Mutating a nanobody against YchN

The target is the bacterial protein YchN: MQKIVIVANGAPYGSESLFNSLRLAIALREQESNLDLRLFLMSDAVTAGLRGQKPGEGYNIQQMLEILTAQNVPVKLCKTCTDGRGISTLPLIDGVEIGTLVELAQWTLSADKVLTF

The starting nanobody, numbered sequentially like the target, is: QVQLQESGGGLVQAGGSLRLSCTTSGFTDSHYPVSWFRQAPGEEREFVGAIRWWIGIMYYADSVKGRFTISRDNAKNTFYLQMNSLKTEDTAVYYCAARERLLVSLRIPSPLDYWGQGTQVTVSS

Predicted complex (target, then binder):
Amino acid sequence: MQKIVIVANGAPYGSESLFNSLRLAIALREQESNLDLRLFLMSDAVTAGLRGQKPGEGYNIQQMLEILTAQNVPVKLCKTCTDGRGISTLPLIDGVEIGTLVELAQWTLSADKVLTF
Amino acid sequence: QVQLQESGGGLVQAGGSLRLSCTTSGFTDSHYPVSWFRQAPGEEREFVGAIRWWIGIMYYADSVKGRFTISRDNAKNTFYLQMNSLKTEDTAVYYCAARERLLVSLRIPSPLDYWGQGTQVTVSS
Repeated sequence: MQKIVIVANGAPYGSESLFNSLRLAIALREQESNLDLRLFLMSDAVTAGLRGQKPGEGYNIQQMLEILTAQNVPVKLCKTCTDGRGISTLPLIDGVEIGTLVELAQWTLSADKVLTF
Repeated sequence: QVQLQESGGGLVQAGGSLRLSCTTSGFTDSHYPVSWFRQAPGEEREFVGAIRWWIGIMYYADSVKGRFTISRDNAKNTFYLQMNSLKTEDTAVYYCAARERLLVSLRIPSPLDYWGQGTQVTVSS
């Protein structure tokens, strides 16, 4: 089983970096059934984990994360990054969790591929 | 009422090409994924490919990768399956399906899918 970690740093809706990381993750999950895919959000990307997003026309970042968590992709938000932004206690999208740098390090050491956006 | 209708099936020689169409109507949401499945006689339905068109994701079964392409007509609720380099093993009834729920795998048929009646594709040697 191939192990892939995606690390995303870009803000939701402010650039396409996070959007592209999420659509690659969805494509990977849907293309390969025998895949250990994990997603770790850092920096401004951690705000994408918040519930209640209401974007206008086009894509919805919360929906993309919900597609992933519903298909058993672990999605973690960096604790230091959420603490620094004052959002650690806010409601998160179902299946999204707060994670630590130690967890990301463990994921990185065990991964076959690590992609950073 | 949600409806799907396939068209464009027929008889084609191996190595040839054929384009199927799936016309959809009656969806309340503007964003709904579309999948293609096929079924040979005596077999279960097999996943062919799917599209989440509003985020630009298309993916395919290994047996058809590089030969089949799914697309959408931007002006109409019509989805296409372009089949190139056809093989006799591609002979089947082809179905389009759509799902109101966006959050689950599109590879597996679901009771929540809406289905067309199917169109026959026959590939002769």

Every structure and every change in binding described here is a computer prediction, and none has been measured.

The first step is R52Y+V104R. In the binder's CDR2 loop, R52 forms a salt bridge with target E30 and rests against target I67, while V104 in CDR3 grazes target Q71. If these mutations are built in, the target is predicted to find the binder a looser partner. The model cannot place the variant reliably. Losing the salt bridge is a plausible cause, though either mutation could be responsible. The starting design remains the reference, meaning the best design so far.

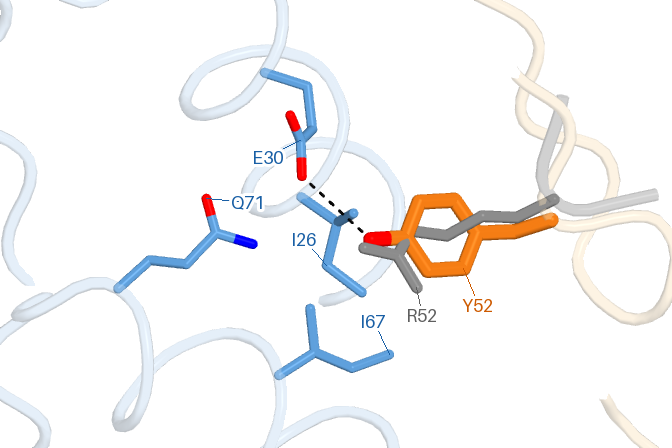
R52Y near target I26, E30, I67 and Q71, with the old side chain in gray, the new one in orange and target residues in blue. Only one of the repeated predictions is pictured each time, with dashes for its possible hydrogen bonds; the text counts only contacts that most of the models share.

Next is I57V+Y59T, both in CDR2. Binder I57 lies against target R23, I26 and A27, and binder Y59 against target E30 and Q31. Here's the deal with this variant: it is predicted to bind far better, and it becomes the reference. V57 still touches R23 and A27, and T59 keeps both neighbors. Smaller side chains may fit this helical surface more comfortably, but the credit cannot be divided between them.

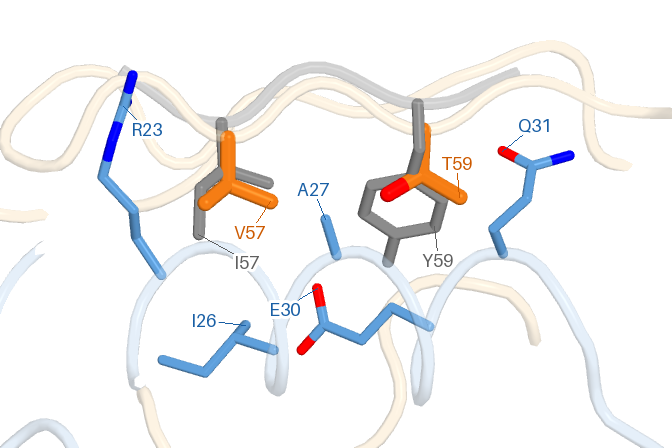
I57V+Y59T beside target R23, I26, A27, E30 and Q31.

T59H replaces the new threonine, which sits against target E30 and Q31. With this mutation, the binder's predicted hold loosens sharply. No dependable binding arrangement emerges, perhaps because a ring fits here less easily than compact threonine.

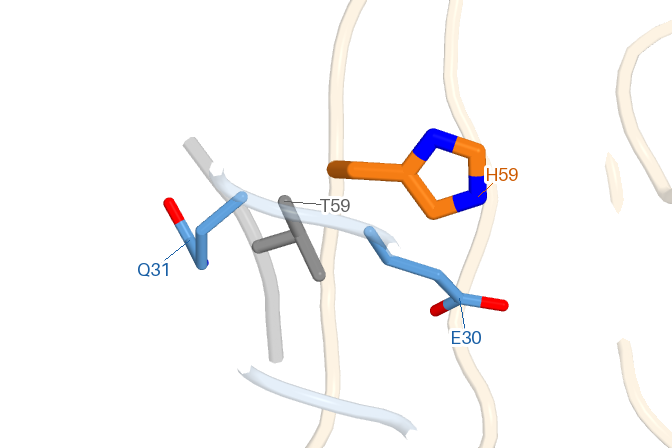
T59H beside target E30 and Q31.

I55E changes a CDR2 isoleucine that nestles against target F19 and M64. Its computed affinity is far lower than the reference's. Where the variant would sit is uncertain, but pressing a charged carboxylate against two hydrophobic side chains is likely to be costly.

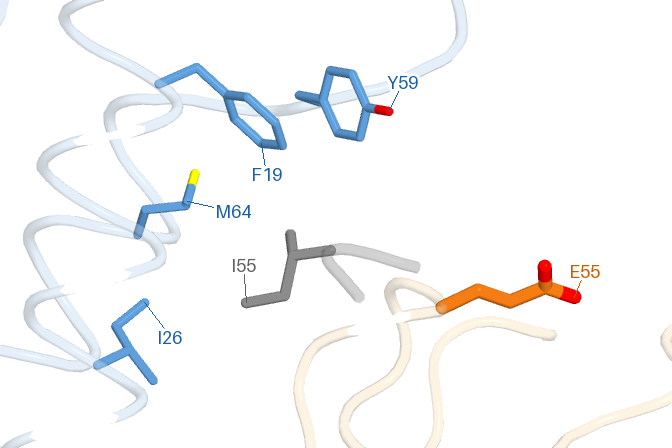
I55E overlaid on the reference pose, with target F19, I26, Y59 and M64.

I55N+S105T alters the same contact with target F19 and M64, along with a CDR3 serine that brushes target Q71. With both installed, the target is expected to find the binder a much looser partner. There is no trustworthy structure to inspect. Asparagine is neutral but polar, so lost hydrophobic contact could explain both this result and I55E, although S105T may contribute.

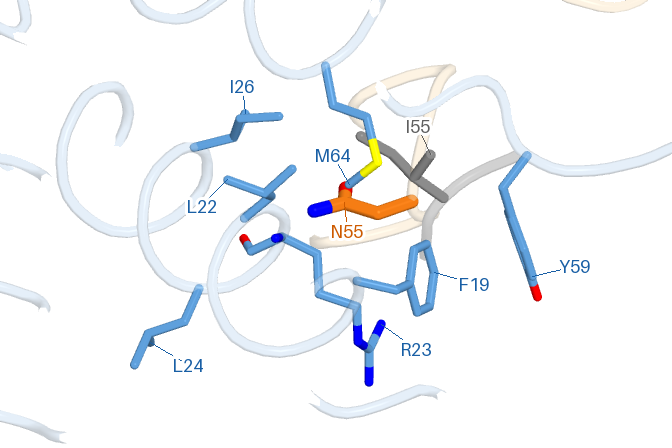
I55N overlaid on the reference pose, among target residues including F19, R23, I26 and M64.

G56T adds a side chain to a CDR2 glycine whose backbone hydrogen bonds to target R23. The story here is that the variant is predicted to bind worse. T56 makes only glancing contact with R23, and the hydrogen bond is gone. Threonine branches close to the backbone and may disfavor the loop shape that bond needs.

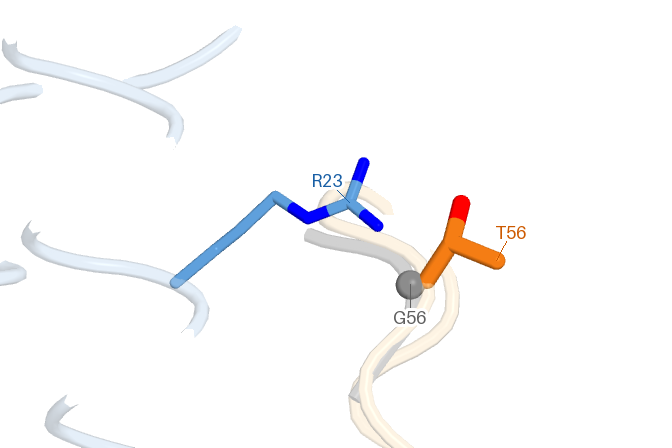
G56T next to target R23.

R52I swaps out the arginine that pairs with target E30 and leans on target I67. The modelled grip weakens greatly, and the binder finds no convincing position. Isoleucine could offer I67 a hydrophobic surface but has no charge for E30, which suggests that arginine's charge and reach matter.

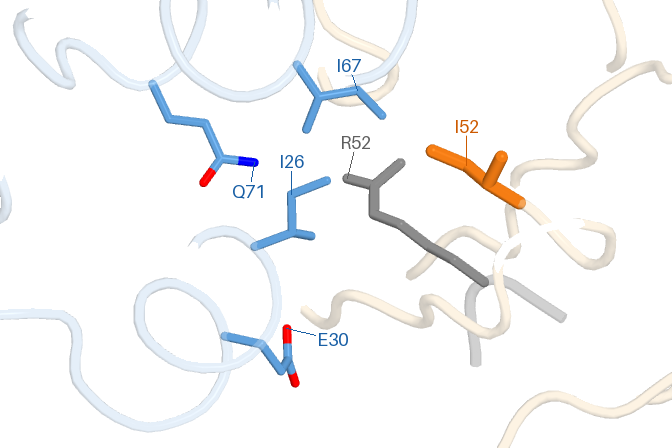
R52I with target I26, E30, I67 and Q71.

Y32P+V57I changes a CDR1 tyrosine with no consistent target contact and the valine touching target R23 and A27. Predicted affinity comes out far below the reference's, with the binding geometry unresolved. Proline could distort CDR1, or the larger isoleucine could crowd the target helix. The starting design did dock with I57, so isoleucine is not excluded outright.

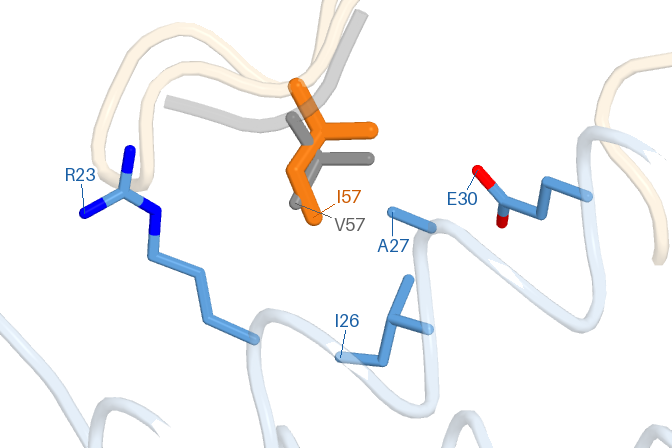
V57I against target R23, I26, A27 and E30.

G56E returns to the glycine whose backbone bonds to target R23. If glutamate goes in, the target is predicted to find the binder about as tight a partner as before, so the reference stays. E56 forms a salt bridge with R23 in place of the backbone bond. This looks like an even trade, with compensation that threonine could not supply.

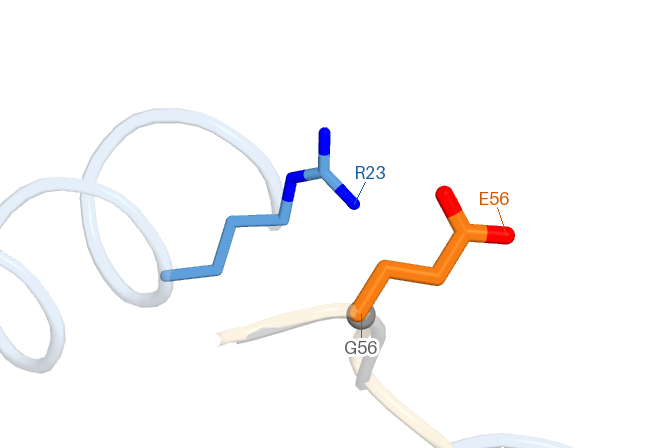
G56E next to target R23.

I55V+G56S changes both the residue lying on target F19 and M64 and its neighbor bonded to target R23. The upshot is much worse predicted binding. The model offers no reliable complex. Valine may be too short for the hydrophobic patch, serine may disturb the loop, or both.

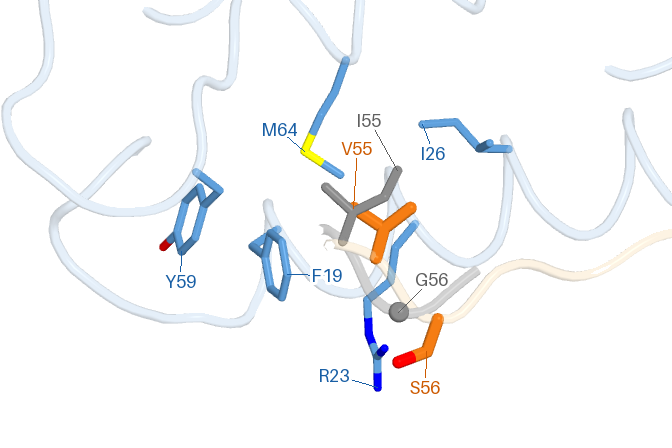
I55V+G56S with target F19, R23, I26, Y59 and M64.

V104K replaces a CDR3 valine that has no lasting contact with the target in the reference. With lysine there, the predicted hold tightens, and this variant becomes the reference. K104 lightly brushes target E30, A70 and Q71. A long, positive side chain may benefit from being near E30, but such faint contacts do not fully explain the gain.

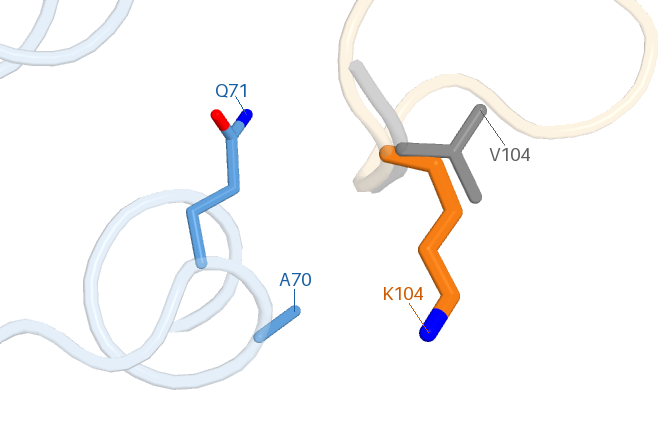
V104K near target A70 and Q71.

In V57Y+S105T, the valine being replaced sits against target R23, I26 and A27, and the serine skims target Q71. Computed affinity is far lower than for the new reference. The variant cannot be positioned with confidence. Tyrosine may be too bulky against the helix, although S105T has not been tested alone and could share the blame.

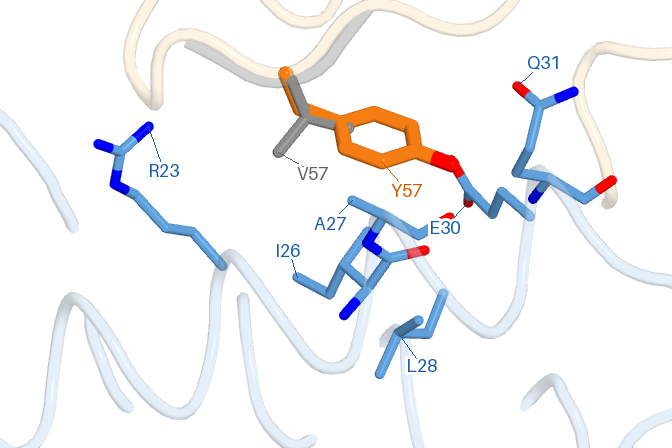
V57Y overlaid on the reference pose, with target residues including R23, I26, A27 and E30.

S105Y+L106G changes two CDR3 residues in light contact with target Q71 and E30, respectively. Given this pair, the target is expected to find the binder a far looser partner. No clear docking arrangement results, and the slight original contacts explain little. Added bulk at 105 or added flexibility at 106 might unsettle the neighboring binder residues L103 and R107, which both engage the target.

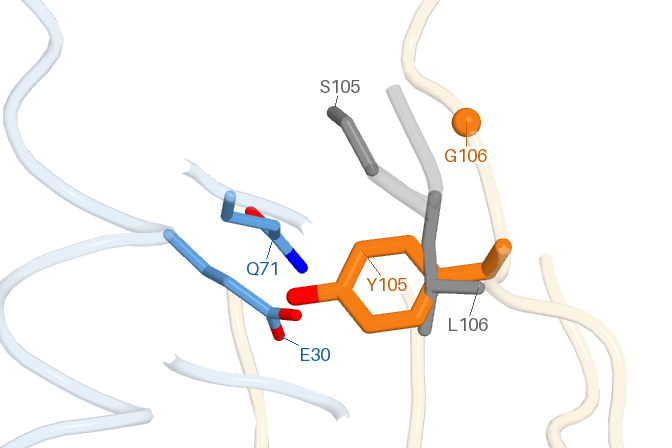
S105Y+L106G overlaid on the reference pose, near target E30 and Q71.

T59H comes up again, now alongside K104, with the threonine still resting on target E30 and Q31. The verdict is that it binds far worse in the model. This time a shifted pose is visible, in which H59 touches E30 but no longer Q31. Binder W54 loses its hydrogen bond to target Q63, binder Y60 its backbone bond to target Q31, and binder L103 its contact with target E66. A poor local fit seems to displace the wider interface.

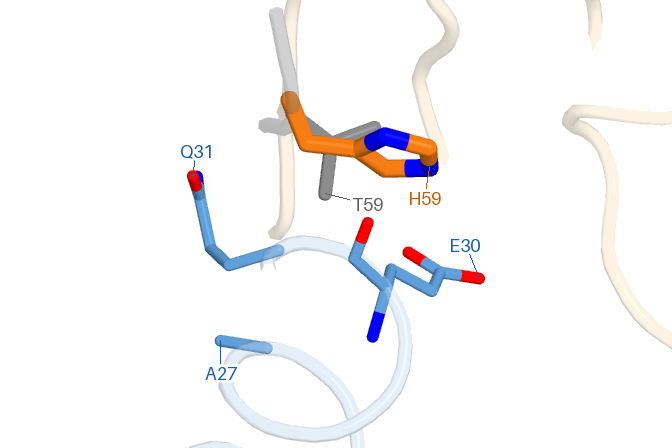
T59H with target A27, E30 and Q31.

W54H replaces the CDR2 tryptophan that lies against target Q63 and hydrogen bonds to it. With histidine, the predicted hold loosens. H54 instead contacts target G58 and bonds to its backbone, while binder R52 gains packing against target E30. These contacts apparently do not make up for losing the larger ring on Q63.

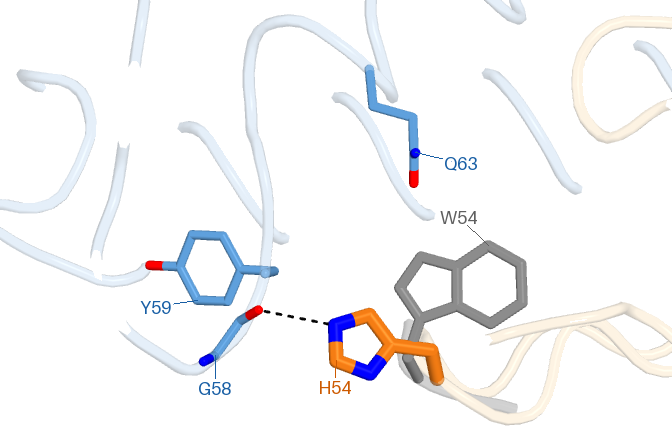
W54H near target G58, Y59 and Q63.

The best design overall carries I57V+Y59T+V104K. It is predicted to bind far better than the start, with moderate confidence in the modelled interface.

Its sequence is: QVQLQESGGGLVQAGGSLRLSCTTSGFTDSHYPVSWFRQAPGEEREFVGAIRWWIGVMTYADSVKGRFTISRDNAKNTFYLQMNSLKTEDTAVYYCAARERLLKSLRIPSPLDYWGQGTQVTVSS

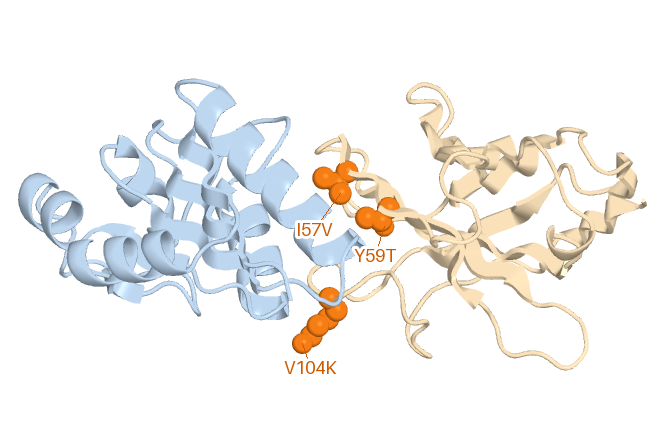
The whole complex, with the target in pale blue, the binder in pale orange and the I57V, Y59T and V104K side chains as orange spheres.

For this largely helical face of YchN, the predictions favor a CDR2 with arginine at 52 to pair with target E30, tryptophan at 54 for target Q63, and hydrophobic isoleucine at 55 for target F19 and M64. At binder position 56, either glycine or glutamate can engage target R23. Compact valine and threonine at 57 and 59 are favored as a pair against the target stretch from R23 to Q31, with the backbone of framework Y60 bonding to target Q31.

In CDR3, the favored design keeps L102 on target Q63 and L103 on target E66 and I67, with a backbone bond to target Q71. Binder R107 bonds to the backbone of target E30 and Q31, and lysine is preferred to valine at 104. The predictions argue against removing the binder's charge at 52, putting glutamate at 55 or threonine at 56, and using histidine at 54 or 59. Tyrosine at 57, proline at 32 and changes at 105 and 106 also look risky, though that evidence comes only from paired mutations.